Fitting a nanobody to a Daviesbacteria peptidase A2 domain-containing protein

The surface this nanobody covers consists of a helix bearing an aspartate among hydrophobic side chains, strands with exposed leucines and an isoleucine, and neighbouring loops. It belongs to a peptidase A2 domain-containing protein from Candidatus Daviesbacteria. Every structure and binding outcome here is computed, and none is measured.

The target sequence is: MNFPYTNLPGVPKDTKRPLVPVKFIHKNKNTLPILCLIDSGADYSYLAFDIAVFLGISLKNIKPQKSFGINGSSFICFPSKIDIELGGCKLSIPVHFSNQLSTAFPCILGQEDFFSKARIIFERYKWNLDIKIK

The starting nanobody sequence is: QVQLQESGGGLVQPGGSLTLSCAASGYTDGFFVMGWFRQAPGKENEGVAAIRVYTGITTYADSVKGRFTISRDNAKDTVYLRMNSLKPEDTAIYYCASKLFYSVNLGGYDYWGQGTQVTVSS

Predicted structure:
Amino acid sequence: MNFPYTNLPGVPKDTKRPLVPVKFIHKNKNTLPILCLIDSGADYSYLAFDIAVFLGISLKNIKPQKSFGINGSSFICFPSKIDIELGGCKLSIPVHFSNQLSTAFPCILGQEDFFSKARIIFERYKWNLDIKIK
Amino acid sequence: QVQLQESGGGLVQPGGSLTLSCAASGYTDGFFVMGWFRQAPGKENEGVAAIRVYTGITTYADSVKGRFTISRDNAKDTVYLRMNSLKPEDTAIYYCASKLFYSVNLGGYDYWGQGTQVTVSS
């Protein structure tokens, strides 16, 4: 599956990023496609806490964990699982819900377990991303 | 077909108070953030306050912290900006804006109101 890098309107210079449209699914409810950053530097996938509330996913019984960003800052997250659909492919991935994500990136797909279930080819020189779910 | 309509602007003396309202109509399902922006004459548009629709988390510009309060009525799809201790520097056109989860405009807001004038003057 090929995805063009996506512009970030309102952000100047070098604004294209490897963003892919992903549906998030819980029981009888799903999202329309949300642009998710493909981030090889993230240990986990992270979702805005707001997506859990929208889908009716309860986090009340989940023990919060501390996570660390690239700049060494810490934030609180809630380890869970979620069903996704990407390019017609359905899979279940572990995710960490957080209310401390930027509103510019409500979803980050990281190493565990998005990258482990896919072959991902970044062709930055032509603004393309090729993803094959295994 | 989403529309945002501001109301509640006007003339007020320094130290006074106003409450702005922003009513959303149309398909508001999937709203992520609603917020207030302002533009003073000859100045750039600046963010004032924002509220996350599903979590209620709020953020404020440093210049308005402790004086302004953003809130939302989920049943009416309406966002309020209560402005206390108003200063002449708060004089601006105030715009309501909303951002969707599904936005391709990740750095910005998807829908904007027409604006309402707030004037703080003796």
């Amino acid at each position: 599956m090929n995805f063009p890098y996506t512009n970030l309107p309102g952000v100047p210079k070098d604004t294209k990023r490897p963003l892919v449209p992903v549906k998030f699914i819980h029981k009888n409810k799903n999202t329309l496609p949300i642009l998710c950053l493909i981030d090889s530097g993230a240990d986990y996938s992270y979702l805005a806490f707001d997506i859990a509330v929208f889908l009716g996913i309860s986090l009340k019984n989940i023990k919060p964990q501390k996570s660390f960003g690239i700049n060494g800052s810490s934030f609180i997250c809630f380890p869970s699982k979620i069903d996704i659909e990407l390019g017609g492919c359905k899979l279940s991935i572990p995710v960490h819900f957080s209310n401390q994500l930027s509103t510019a990136f409500p979803c980050i797909l990281g190493q565990e377990d998005f990258f482990s279930k896919a072959r991902i080819i970044f062709e930055r020189y032509k603004w393309n991303l090729d993803i094959k779910i295994k | 077909q989403v529309q945002l309509q501001e109301s509640g602007g006007g003339l007020v003396q320094p130290g006074g108070s106003l409450t702005l309202s922003c009513a959303a109509s149309g398909y508001t399902d999937g709203f992520f953030v609603m917020g207030w922006f302002r533009q003073a004459p000859g100045k750039e548009n600046e963010g004032v306050a924002a509220i996350r629709v599903y979590t209620g988390i709020t953020t404020y510009a440093d210049s308005v912290k402790g004086r302004f309060t953003i809130s939302r009525d989920n049943a009416k799809d309406t966002v309020y900006l209560r402005m206390n201790s108003l200063k002449p520097e708060d004089t601006a056109i105030y715009y309501c804006a909303s951002k969707l989860f599904y936005s391709v405009n990740l750095g910005g807001y998807d829908y904007w109101g027409q604006g309402t004038q707030v004037t703080v003057s003796s």

Each trial alters the best binder so far, called the reference, and is compared with it. The starting nanobody is the first reference.

Could you tell me whether aspartate in place of Tyr102, with arginine in place of Leu106, improves the binder's affinity? No, predicted affinity drops sharply. In the reference's CDR3 loop, Tyr102 rests on target Thr31, Leu32 and Ile34, and Leu106 on target Leu8, Leu19 and Leu35. The variant cannot be placed reliably. Charges probably suit this greasy surface poorly, though neither substitution is isolated.

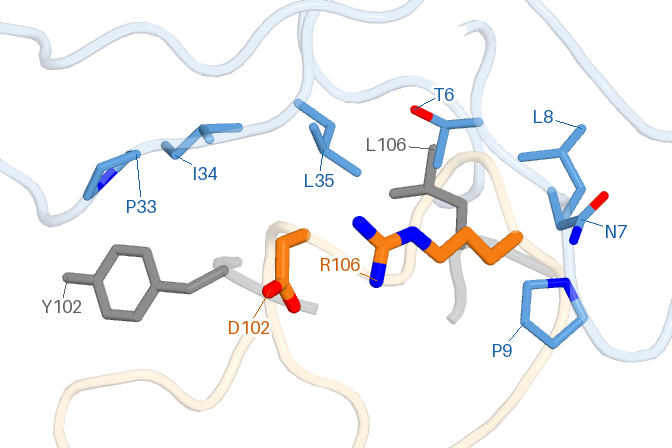
Aspartate in place of Tyr102 and arginine in place of Leu106 are overlaid on the reference pose, old side chains gray and new ones orange, with target residues including Leu8, Ile34 and Leu35 in blue. Dashes in these pictures mark polar contacts in a single prediction; the text goes by what most predictions agree on, which may be fewer bonds.

Does histidine in place of Tyr54, with aspartate in place of Tyr102, strengthen or weaken the complex? It greatly weakens the modelled complex, leaving no dependable arrangement. Binder Tyr54, in CDR2, covers target Asp50, Val53 and Phe54, and a smaller, more polar ring may cover them less well. Asp102 appears in both losses, which casts suspicion on it without proving anything.

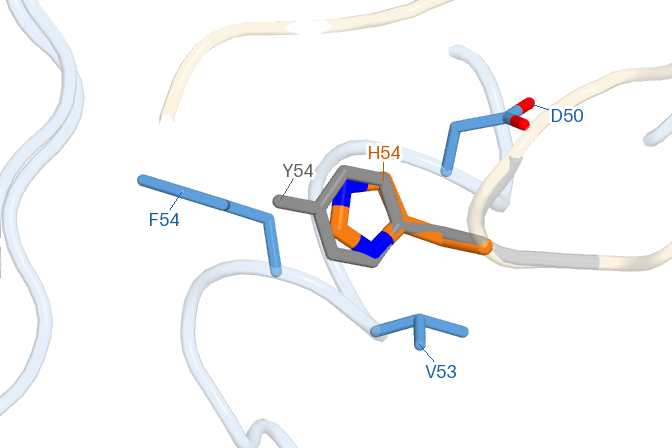
Histidine in place of Tyr54, beside target Asp50, Val53 and Phe54.

How does tryptophan in place of Phe32, with arginine in place of Ile57, look for binding? Very poor; predicted binding deteriorates steeply. Binder Phe32, in CDR1, nestles among target Asp50, Thr103 and Pro106, while Ile57 meets target Asn99. Either larger side chain might crowd its site, but the variant's placement is too uncertain to tell.

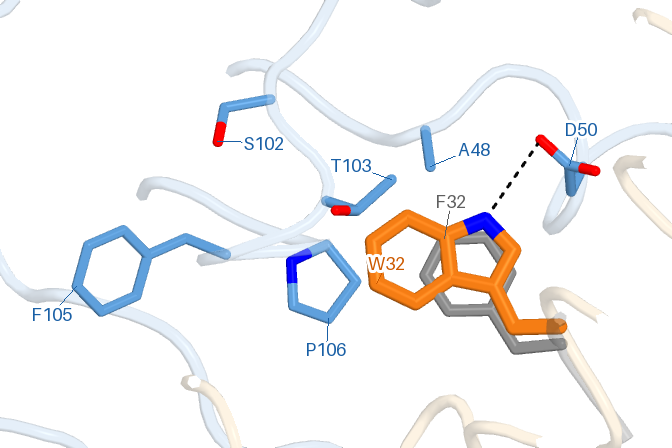
Tryptophan in place of Phe32, near target Asp50, Thr103 and Pro106.

Would you expect the binder with aspartate in place of Ser103 to keep, gain or lose binding? It is predicted to lose a great deal, and finds no convincing fit. The serine only grazes target Leu35, so lost contact explains little. Bringing a charge against a hydrophobic patch, or disturbing CDR3, may be the cost.

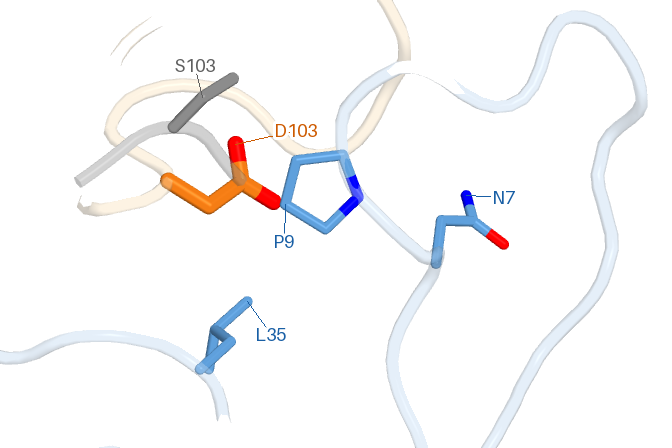
Aspartate in place of Ser103, with target Asn7, Pro9 and Leu35.

Can you say whether histidine in place of Arg52 improves affinity? No, computed affinity falls a long way, and the pose becomes uncertain. Binder Arg52 forms a salt bridge with target Asp50 and a hydrogen bond to the backbone of target Asn99. Histidine, shorter and mostly neutral, is unlikely to supply both.

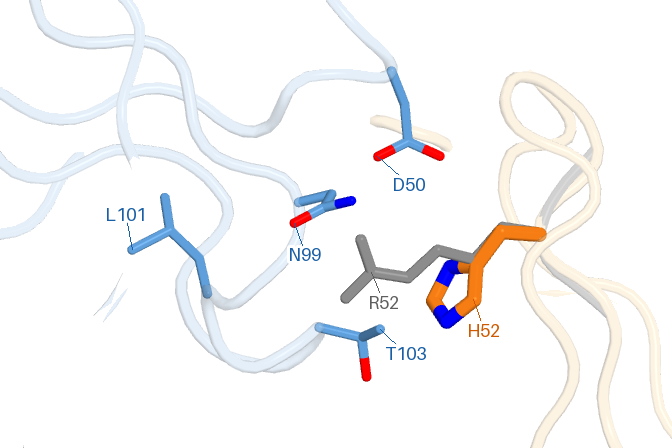
Histidine in place of Arg52, overlaid on the reference pose near target Asp50 and Asn99.

Is the complex stronger or weaker with leucine in place of Phe32 and aspartate in place of Ile57? Much weaker in the prediction, with no trustworthy pose. Leucine removes the ring lying against target Asp50, Thr103 and Pro106, and aspartate puts a charge where isoleucine meets target Asn99. Either could be responsible.

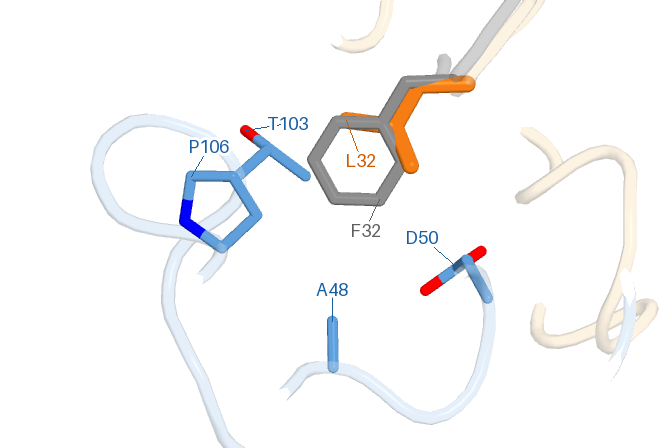
Leucine in place of Phe32, among target Ala48, Asp50, Thr103 and Pro106.

How does binding look with valine in place of Tyr102 and tyrosine in place of Leu106? Poor; modelled binding deteriorates severely, and no clear fit emerges. Valine may fall short of target Leu32 and Ile34, while tyrosine may overfill the space by target Leu8, Leu19 and Leu35. Avoiding charge at these two positions is apparently not enough.

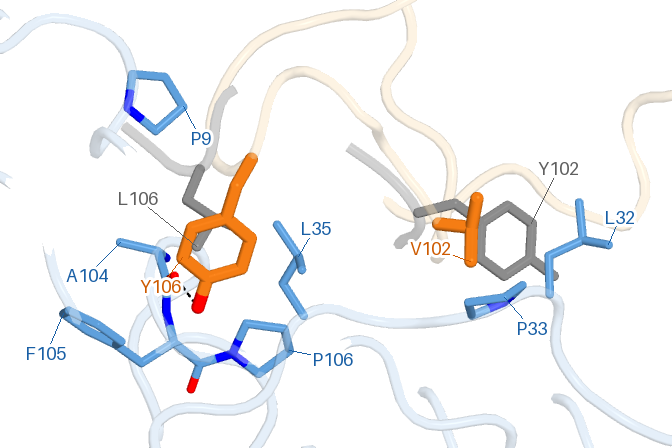
Valine in place of Tyr102 and tyrosine in place of Leu106, near target Leu32, Leu35 and Ala104.

Is the variant with leucine in place of Asp29 likely to keep, gain or lose binding? It is expected to lose heavily. Binder Asp29, in CDR1, lies against target Phe54, where leucine would seem a natural partner, yet the variant has no reliable placement. The contacts do not explain this; perhaps the loop needs a polar residue here.

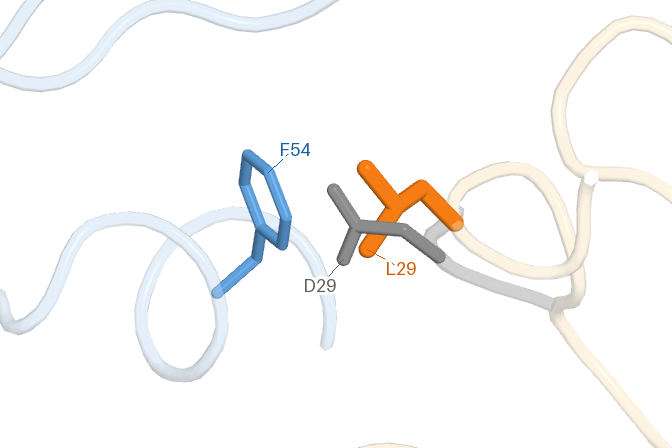
Leucine in place of Asp29, beside target Phe54.

Would you say that tryptophan in place of Arg52, with histidine in place of Phe101, improves affinity? No, predicted affinity plunges, and the interface is left unresolved. The salt bridge to target Asp50 cannot survive, and a polar ring replaces the phenyl lodged among target Ile34, Asp50, Ile51 and Phe54. Losing the binder's arginine is already costly alone, so the effect of His101 is unknown.

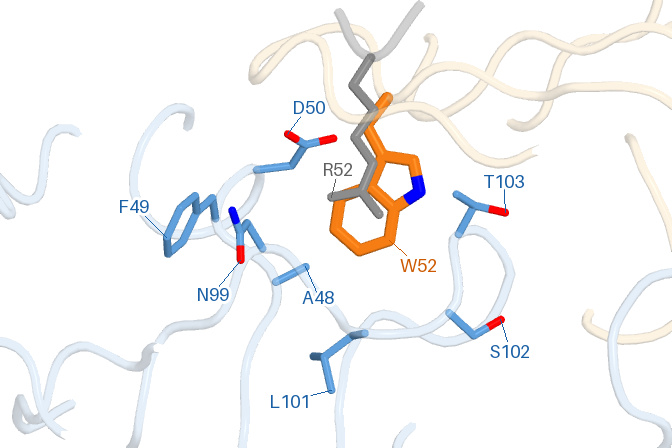
Tryptophan in place of Arg52, near target Asp50, Asn99 and Thr103.

Does glutamate in place of Asp29, with leucine in place of Gly107, strengthen or weaken the complex? It strengthens the predicted complex, and both substitutions enter the reference. Binder Glu29 keeps the negative charge but only brushes target Phe54. Leu107 lightly meets target Val11 and Ala104, whereas glycine skims target Pro9, and binder Val104 loses its packing against target Leu35. These contacts hardly explain the gain, although replacing glycine could steady CDR3.

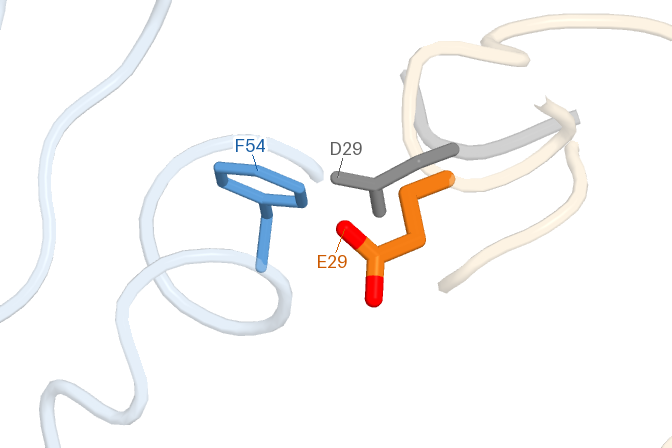
Glutamate in place of Asp29, beside target Phe54.

What is the outlook for asparagine in place of Tyr54 with tyrosine in place of Thr55? Poor; computed binding deteriorates greatly, with no credible pose. Binder Thr55 sits against target Phe49 and hydrogen bonds to target Asp50. A bulky ring probably cannot reproduce that close fit, while asparagine offers the target helix less surface than Tyr54 does.

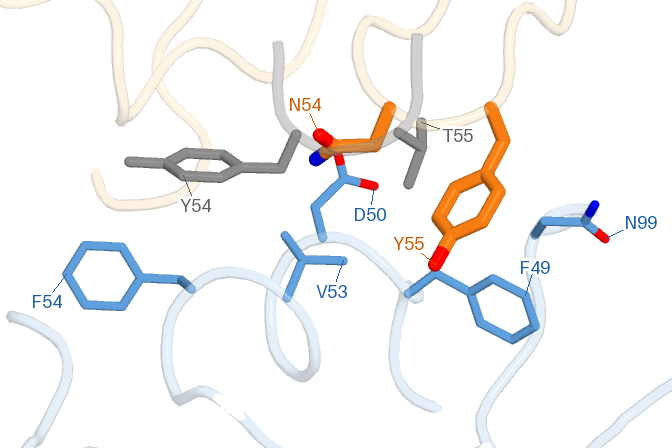
Asparagine in place of Tyr54 and tyrosine in place of Thr55, by target Phe49, Asp50, Val53 and Phe54.

Should we expect proline in place of Leu106 to keep, gain or lose binding? It is predicted to gain, and the proline joins the reference. Leucine contacts target Leu8 and Leu19, whereas proline contacts target Leu8 and Ala104. Binder Tyr102 also gains packing against target Thr31, and Leu107 against target Leu8. Compact and nonpolar, proline restricts the backbone and may hold CDR3 in a suitable shape.

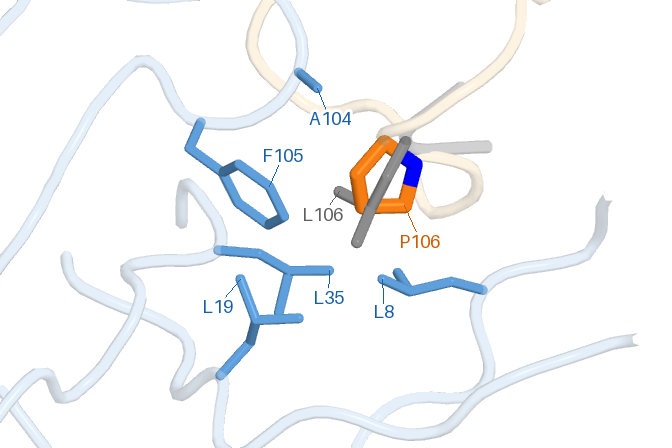
Proline in place of Leu106, with target Leu8, Leu19 and Ala104.

Could you tell me whether leucine in place of Lys99 improves affinity? No, modelled affinity drops steeply, and the binder's position becomes doubtful. This CDR3 lysine makes only glancing contact with target Thr103 and Ala104, too little to explain the loss. Its amine may suit that loop's backbone oxygens in a way leucine cannot.

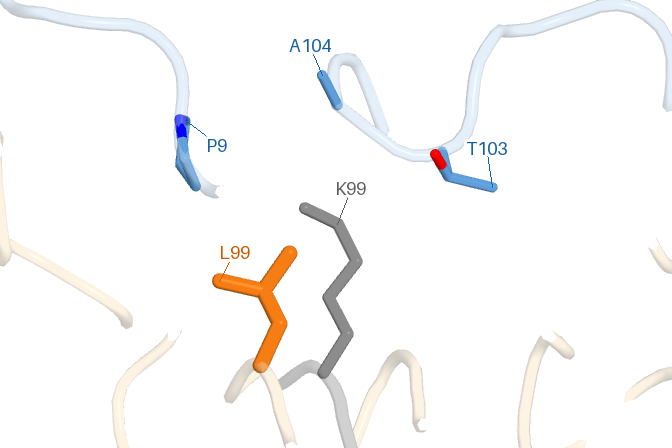
Leucine in place of Lys99, near target Pro9, Thr103 and Ala104.

Does arginine in place of Phe32, with isoleucine in place of Ser103, make the complex stronger or weaker? Far weaker, by prediction, with no settled arrangement. Although target Asp50 is close, arginine may not reproduce the ring's fit against target Thr103 and Pro106. Isoleucine also adds bulk where serine just reaches target Leu35, so the blame cannot be assigned.

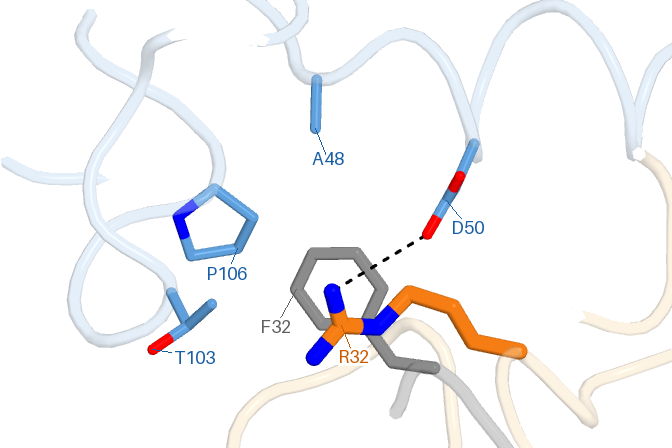
Arginine in place of Phe32, among target Ala48, Asp50, Thr103 and Pro106.

How does leucine in place of Glu29, with isoleucine in place of Phe31, look for binding? Very poor; expected binding falls sharply, and the pose is unreliable. In the current reference Glu29 leans on target Phe54, while binder Phe31 has no consistent target contact. Leucine at position 29 is the likelier cause, given its earlier loss alone.

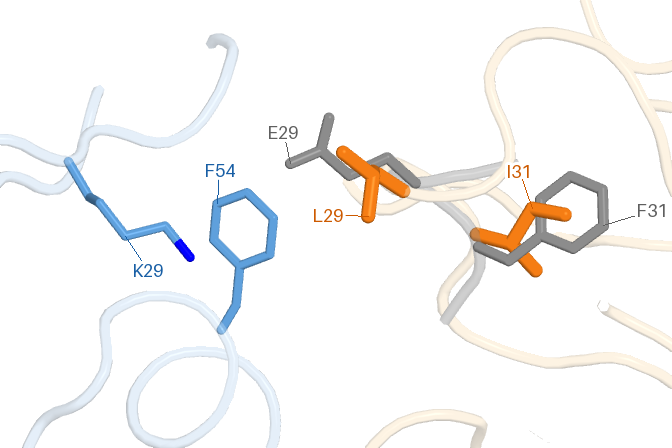
Leucine in place of Glu29 and isoleucine in place of Phe31, with target Lys29 and Phe54.

Would isoleucine in place of Phe31, with histidine in place of Tyr102, keep, gain or lose binding? It is expected to gain, and both substitutions pass into the reference. Binder Ile31 likewise has no regular target contact, and His102 retains target Leu32 while giving up Thr31 and Ile34. Binder Tyr27 now settles on target Leu32, and Glu29 eases away from target Phe54. The loops may fit better together, but neither substitution can take the credit alone.

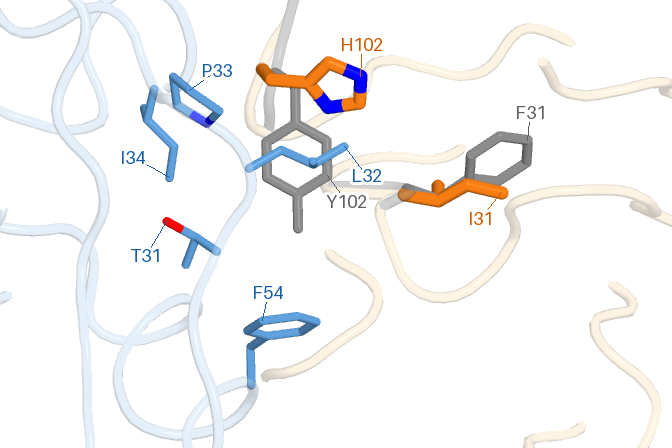
Isoleucine in place of Phe31 and histidine in place of Tyr102, near target Thr31, Leu32, Ile34 and Phe54.

Can you say whether leucine in place of Phe32, with valine in place of Asn105, improves affinity? No, predicted affinity drops, though the variant keeps a defined pose. The leucine holds target Asp50 and Thr103 but loses target Pro106, while valine meets target Pro9 as asparagine does. Binder Lys99 trades its hydrogen bond to the backbone of target Thr103 for simple packing. These losses may outweigh a new hydrogen bond from binder Arg52 to the backbone of target Leu101.

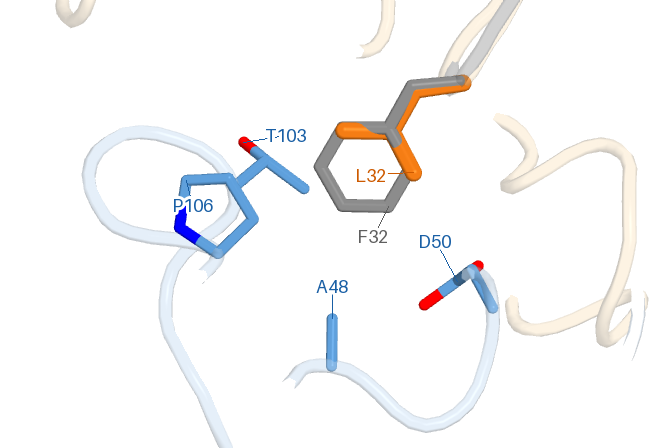
Leucine in place of Phe32, with target Ala48, Asp50, Thr103 and Pro106.

Do tyrosines in place of Glu29 and Thr55 strengthen or weaken the complex? They weaken the modelled complex greatly, leaving its geometry uncertain. Binder Glu29 now only skims target Phe54, but Thr55 still touches target Phe49 and hydrogen bonds to target Asp50. Both variants carrying Tyr55 fare badly, suggesting crowding, though neither isolates it.

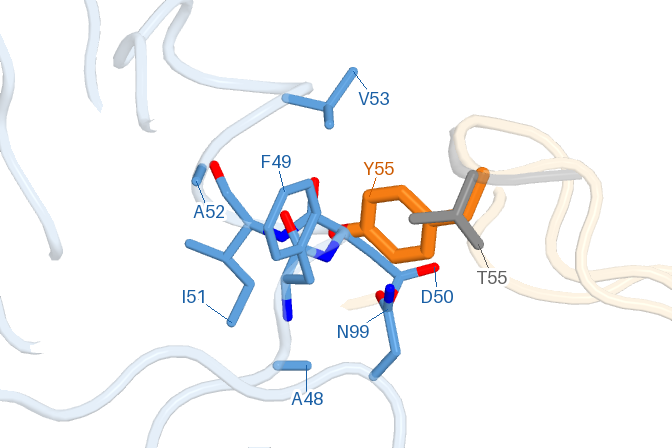
Tyrosine in place of Thr55, overlaid on the reference pose near target Phe49, Asp50 and Val53.

The best design carries Glu29, Ile31, His102, Pro106 and Leu107. It has a confidently modelled interface and is predicted to bind far better than the starting nanobody.

Its sequence is: QVQLQESGGGLVQPGGSLTLSCAASGYTEGIFVMGWFRQAPGKENEGVAAIRVYTGITTYADSVKGRFTISRDNAKDTVYLRMNSLKPEDTAIYYCASKLFHSVNPLGYDYWGQGTQVTVSS

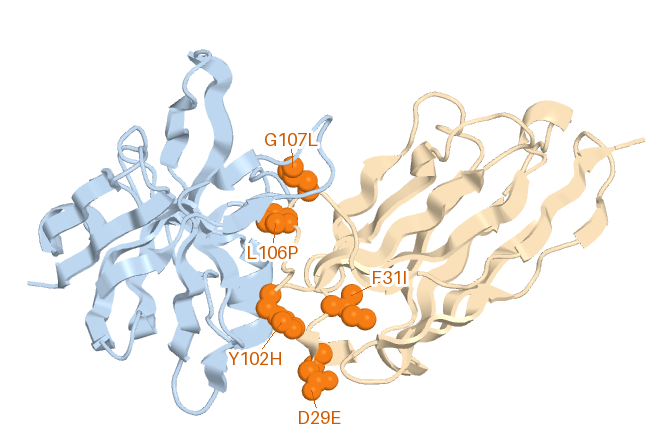
The whole final complex, with the target pale blue, the binder pale orange and side chains that differ from the start as orange spheres.

The predictions favor a binder that surrounds target Asp50, with Arg52 supplying a salt bridge and the small Thr55 a hydrogen bond. Aromatic binder residues Phe32, Tyr54 and Phe101 cover the helix and its surroundings, while Val33, Ile57 and Lys99 meet the target loop at Asn99 and Thr103. Toward target Leu8 and Val11, the favored CDR3 has a compact proline at 106 beside leucine at 107, and histidine at 102 suffices against target Leu32. Of the retained substitutions, only the proline shows a benefit by itself.

The predictions disfavor histidine at binder position 52, leucine at 29 or 99, and aspartate at 103. Less directly, since the evidence comes from paired substitutions, they argue against replacing Phe32 or Tyr54, putting a large ring at 55, or bringing charges at 102 and 106 onto the target's hydrophobic strands.